# Nanobody variants against a DUF4242 domain-containing protein

Target, a DUF4242 domain-containing protein: MKTLKIFSVFILALAFINCANNEKSVADSLRDETTTQNQNMYVIEREIPGAGNLTSEELKAISQSSCGVLEKMGSEIKWLHSYVTGDKIYCVYTAPNEEMVLEHAKQGGFPANSVAKVATVIDPSTADDK

Starting nanobody, numbered sequentially along the chain: QVQLVESGGALVQPGGSLRLSCAASGFTVGFSLMSWYRQAPGKEREWVAAISAVRGDTSYEDSVKGRFTISRDDARNTVYLQMNSLKPEDTAVYYCARLQLSNRSAGYYWGQGTQVTVSS

Structure prediction before any mutation:
Amino acid sequence: MKTLKIFSVFILALAFINCANNEKSVADSLRDETTTQNQNMYVIEREIPGAGNLTSEELKAISQSSCGVLEKMGSEIKWLHSYVTGDKIYCVYTAPNEEMVLEHAKQGGFPANSVAKVATVIDPSTADDK
Amino acid sequence: QVQLVESGGALVQPGGSLRLSCAASGFTVGFSLMSWYRQAPGKEREWVAAISAVRGDTSYEDSVKGRFTISRDDARNTVYLQMNSLKPEDTAVYYCARLQLSNRSAGYYWGQGTQVTVSS
């Protein structure tokens, strides 16, 4: 156990260098969101100065409003998650096309300064597996 | 061009009820995140209740849950706050607000407010 802990630190460091294991990676989970019926993944950049100062109550209400628009639009568009930064929000969606992402933005009253189609997703596990 | 006009504030006794109205123009309330805020003298403005765009999910600050109800009438483009079982600590100027997420800011459009006073 004690000698294994010393070698485990080095073995753990080598495994950490490899970055991959048998668990489903973040990249694999996100790719799974695009495996059905002509779905693409998009990253939307929204320039919203002061976004990082939104309170948890405000963010909850914004999220409810986004969900309401999505329910109205149907199951072909799906919100995966968003990153709220100081002055921007980066949103990750799946949808059949960019036009549906822009329509969600229009109906929700959210800026969509750029919409980028995701070609692929990588994470640390990409370094180890082929 | 966006305007929010609150009305219905009054002096009431503890345990009484009031209904506040927020008449909106220049945008559609049913497609907007609408909220009520309040500000007591010498205090910061605090969130009271919200109603989400489209779906109309409602949420409330803990001290008003079960006493206050936010609603909207899309045909009249108006948001309401029904306030029941009023307490002296509910005394404040009440503001209707629209949260707008735009390229200029994450910010609110505010009405001028309506005074609610709860005292015996």

Every structure here is predicted, and every outcome is computed from those models rather than measured.

## 1. Candidate S105R

What happens when arginine replaces Ser105 in the binder's CDR3?

Prediction: The candidate scores below the starting design, which remains the template, meaning the best design so far. Ser105 only grazes target Ile48 and Pro49, and with arginine the complex cannot be modelled reliably. A long, charged side chain may fit poorly beside these nonpolar residues.

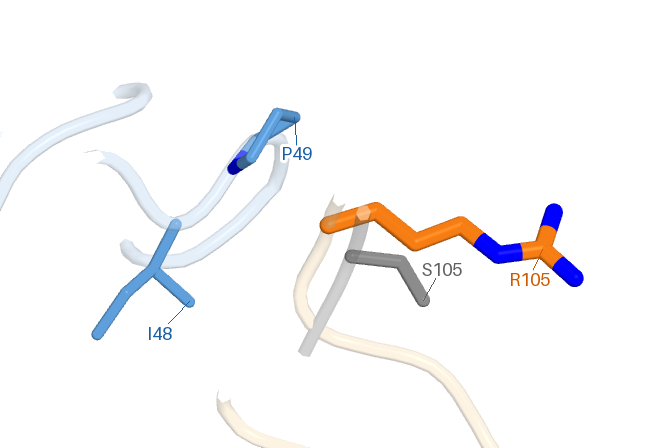
S105R beside target Ile48 and Pro49, with the old side chain in gray, the new one in orange and target residues in blue. Throughout, dashed lines are the polar contacts of just the one model drawn; only those that persist from model to model count as bonds in the text.

## 2. Candidate S105I

How does a hydrophobic isoleucine fare at the same position?

Prediction: This is a predicted loss, and the template stays. Serine's light touch on target Ile48 and Pro49 gives way to an uncertain binding arrangement. Since both charged and nonpolar replacements lose ground, size is a likelier obstacle than charge.

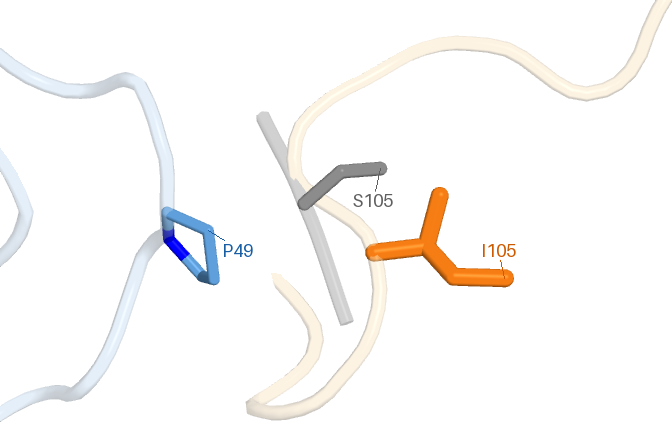
S105I next to target Pro49.

## 3. Candidate R55G/N103Y

What comes of pairing glycine at CDR2 position 55 with tyrosine at CDR3 position 103?

Prediction: The pair scores below the template and is dropped. Binder Arg55 lies against target Gly68 and forms a salt bridge with Glu71, while binder Asn103 rests on target Pro111 and hydrogen-bonds to Asn113. The candidate has no dependable placement. Glycine cannot make the salt bridge and tyrosine may be too large, but this comparison cannot separate their effects.

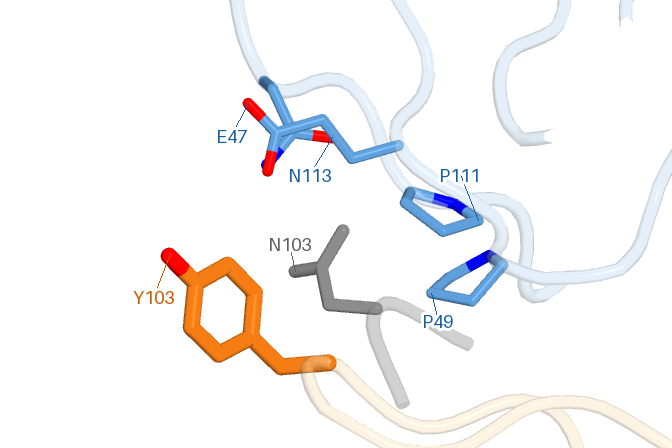
N103Y laid onto the template's pose, with target Glu47, Pro49, Pro111 and Asn113.

## 4. Candidate L99F

How does the design respond to phenylalanine in place of CDR3 Leu99?

Prediction: A loss is predicted, so leucine stays. It packs against Ile62 on a target helix, whereas the phenylalanine candidate cannot be positioned with confidence. Both side chains are hydrophobic, which suggests that the larger, rigid ring is a poor match in shape.

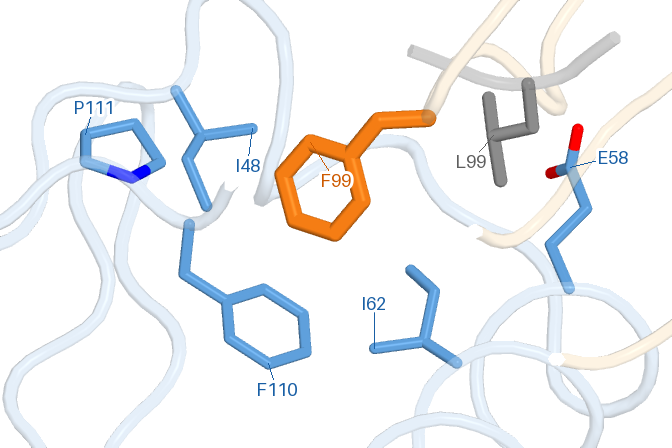
L99F among target Ile48, Glu58, Ile62, Phe110 and Pro111.

## 5. Candidate S105G

What if CDR3 Ser105 becomes glycine, losing its side chain altogether?

Prediction: The candidate scores above the template and takes its place. Gly105 brushes target Ile48 and Pro49 just as serine does, but new packing appears elsewhere: binder Leu33 meets target Ile62, and binder Leu99 meets target Glu58. Glycine permits backbone angles that other residues resist, so it may let the loop settle and bring the binder closer to the helix.

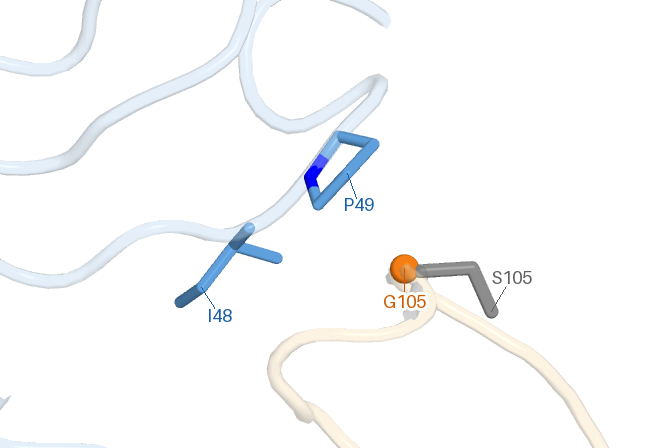
S105G alongside target Ile48 and Pro49.

## 6. Candidate R104N/A106Q

What is the effect of placing asparagine and glutamine on either side of Gly105 in CDR3?

Prediction: The result is a large predicted loss, and neither replacement is kept. In the template, binder Arg104 only skims target Pro49, while binder Ala106 makes a backbone-to-backbone hydrogen bond with that proline. No reliable complex emerges for the candidate. Glutamine's bulk could disturb this close approach, although the change at 104 may also matter.

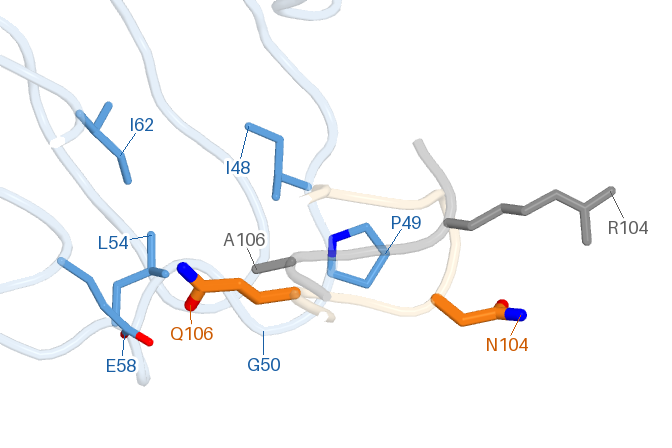
R104N/A106Q laid onto the template's pose, near target Ile48, Pro49, Gly50 and Leu54.

## 7. Candidate R55M

How does methionine compare with arginine at position 55 of CDR2?

Prediction: It scores far below the template, which keeps Arg55. The arginine runs along target Cys67, Gly68 and Glu71 and pairs its charge with the glutamate. With methionine, the binder's placement becomes uncertain. Methionine is long and flexible but neutral, so the missing salt bridge is a plausible cause.

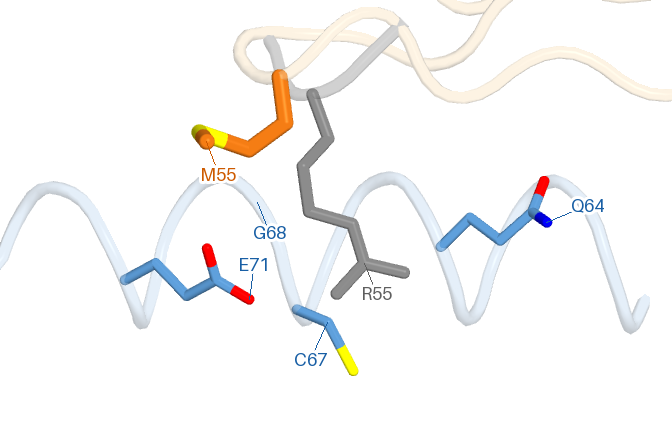
R55M with target Gln64, Cys67, Gly68 and Glu71.

## 8. Candidate N103Y

What does tyrosine do at CDR3 position 103 when it is the only replacement?

Prediction: It brings a large predicted loss, so Asn103 remains. In this template, the asparagine hydrogen-bonds to target Asn113 and the backbone of Glu47 while resting on Pro111. Tyrosine alone is enough to leave the complex without a trustworthy model. A compact amide probably reaches these polar partners in a way that a bulky ring cannot.

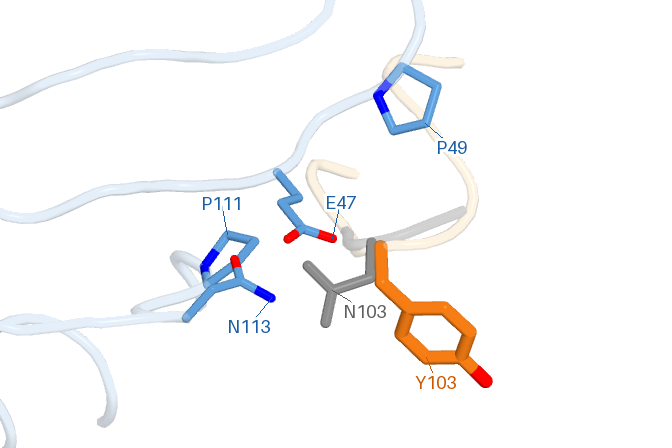
N103Y among target Glu47, Pro49, Pro111 and Asn113.

## 9. Candidate L101E/G105V

What follows when CDR3 takes glutamate at 101 and valine at 105?

Prediction: This candidate scores far below the template and is set aside. Binder Leu101 sits against target Ile48, Ile62 and Phe110, and binder Gly105 lightly touches target Ile48 and Pro49. The new residues cannot be placed reliably. Burying a charge in a hydrophobic patch is usually costly, and valine restricts the backbone, so either or both could be responsible.

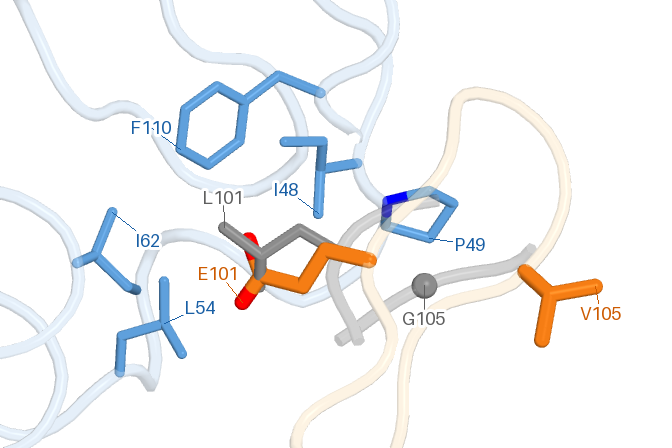
L101E/G105V laid onto the template's pose, with target Ile48, Pro49, Leu54, Ile62 and Phe110.

## 10. Candidate V54N

How does a polar asparagine perform in place of CDR2 Val54?

Prediction: The replacement is a predicted loss, and valine is retained. Val54 packs against target Gly68. Asparagine keeps that contact and also reaches target Lys72, forming a hydrogen bond, so the contacts alone do not explain the result. The new bond may fail to repay the cost of drawing polar groups away from water.

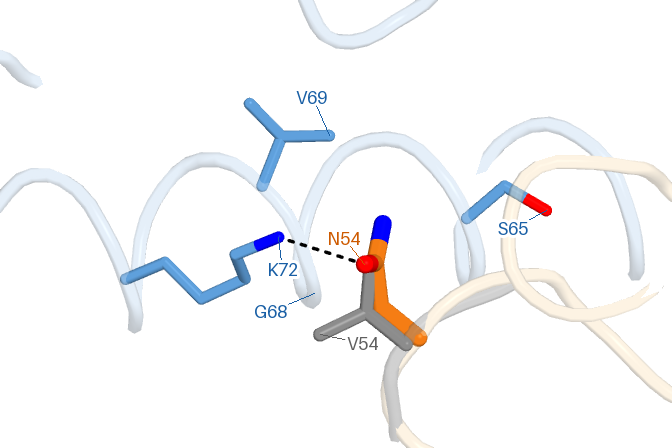
V54N facing target Ser65, Gly68, Val69 and Lys72.

## 11. Candidate L33I

What changes when Leu33 in CDR1 becomes its isomer, isoleucine?

Prediction: A large predicted gain makes this candidate the template, now carrying Ile33 and Gly105. Leucine contacts target Ala61 and Ile62, and isoleucine keeps both while adding Ser65, a turn further along the helix. With size and hydrophobicity nearly unchanged, branching closer to the backbone seems to suit this helical surface better.

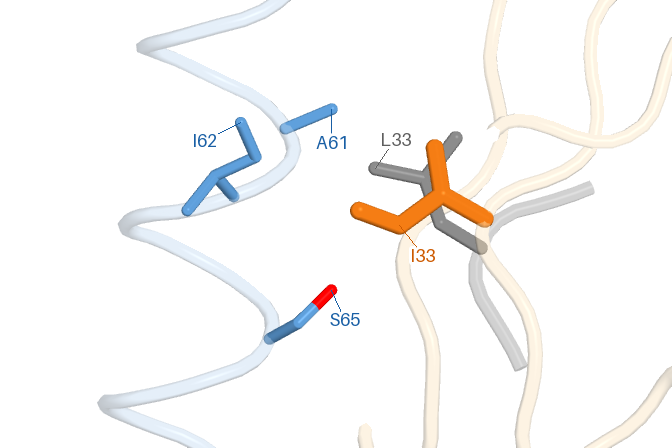
L33I against target Ala61, Ile62 and Ser65.

## 12. Candidate G105I

With Ile33 present in the binder, how does isoleucine fare at CDR3 position 105?

Prediction: It scores below the template, so glycine stays. Despite its size, Ile105 makes only the same glancing contact with target Ile48 and Pro49. Meanwhile, binder Asn103 loses its hydrogen bond to the backbone of target Glu47. The branched residue may shift the loop while offering no useful packing in return.

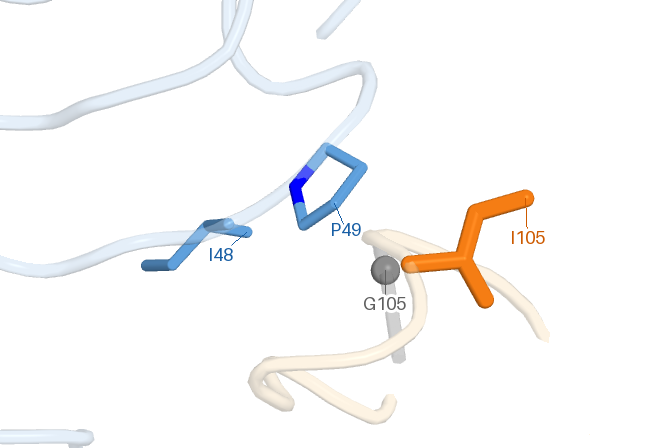
G105I beside target Ile48 and Pro49.

## 13. Candidate L101Y

What does an aromatic tyrosine bring in place of CDR3 Leu101?

Prediction: The outcome is a predicted loss, leaving the template unchanged. Leucine contacts target Ile48, Leu54, Ile62 and Phe110. Tyrosine keeps all but Leu54, and elsewhere binder Arg55 picks up contact with target Cys67. These small shifts give no clear explanation, though the larger ring or its hydroxyl may sit awkwardly in the nonpolar patch.

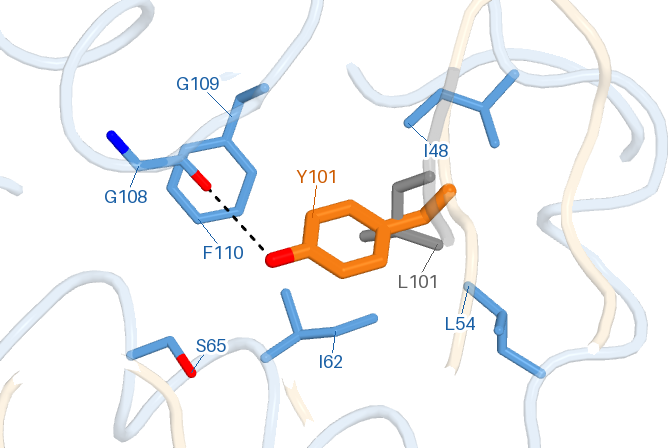
L101Y surrounded by target Ile48, Leu54, Ile62, Ser65 and Phe110.

## 14. Candidate Q100I/Y108H

How do isoleucine at 100 and histidine at 108 work together in CDR3?

Prediction: The pair scores above the template, and both replacements are carried forward. Neither glutamine nor isoleucine at 100 touches the target consistently. His108 keeps the hydrogen bond that Tyr108 makes to target Glu58 but gives up the packing against it. Binder framework residue Tyr37 also regains a hydrogen bond to Glu58 that is seen in the starting design. The smaller ring might make room for this bond, or Ile100 might steady the loop, but neither is tested alone.

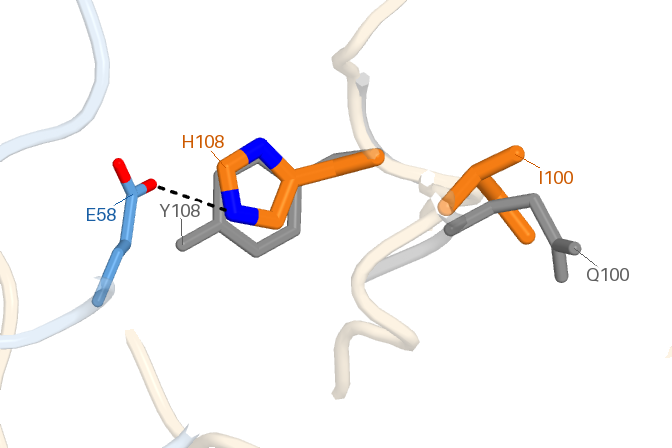
Q100I/Y108H with target Glu58.

## 15. Candidate L101T

What if CDR3 Leu101 becomes the smaller, more polar threonine?

Prediction: The candidate scores about level with the template, which keeps leucine. Threonine still packs against target Ile48 and Ile62 but no longer reaches Leu54 or Phe110. Those last contacts therefore appear dispensable here, and tyrosine's predicted loss is more likely to reflect its bulk than its missing contact with target Leu54.

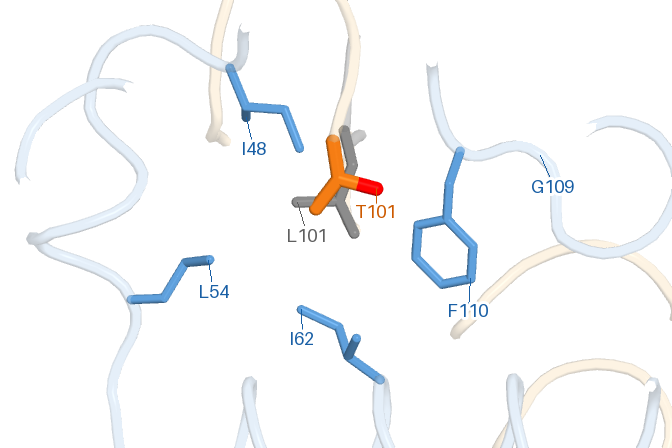
L101T near target Ile48, Leu54, Ile62, Gly109 and Phe110.

## The final design

The best design overall carries L33I/Q100I/S105G/Y108H. It scores far above the starting design, and its interface is predicted with confidence.

Final sequence: QVQLVESGGALVQPGGSLRLSCAASGFTVGFSIMSWYRQAPGKEREWVAAISAVRGDTSYEDSVKGRFTISRDDARNTVYLQMNSLKPEDTAVYYCARLILSNRGAGHYWGQGTQVTVSS

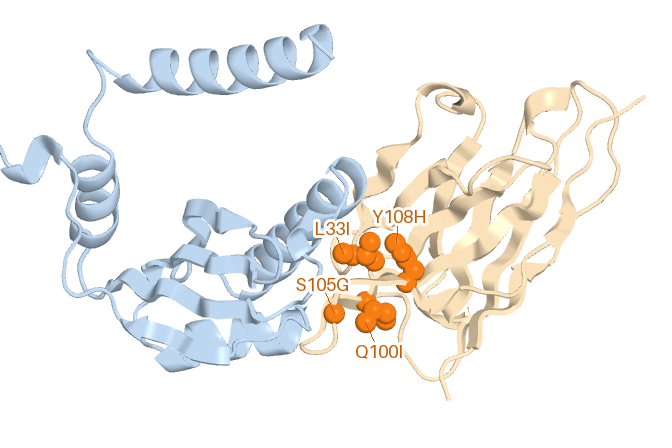
The whole final complex, with the target in pale blue, the binder in pale orange and the side chains changed by L33I/Q100I/S105G/Y108H as orange spheres.

## What does this target want from a binder?

The predictions favor moderately sized aliphatic side chains around target Ile62. Binder Ile33, which also covers target Ala61 and Ser65, gives the largest predicted gain. Leucine suits binder positions 99 and 101, although threonine does about as well at 101.

Around this core, they favor matched polar partners: a positive binder Arg55 for target Glu71, a compact binder Asn103 for target Asn113 and the Glu47 backbone, and hydrogen bonds from binder Tyr37 and His108 to target Glu58. The support for His108 comes only in combination with binder Ile100.

Small residues are favored where CDR3 passes target Pro49, with glycine the best of those tried at 105 and binder Ala106 supplying a backbone hydrogen bond.

In the binder, the predictions argue against aromatic rings at 99, 101 and 103, bulk at 105, a neutral residue at 55 and asparagine in place of Val54. The combinations R104N/A106Q and L101E/G105V are also best avoided, though their predicted losses cannot be assigned to a single replacement.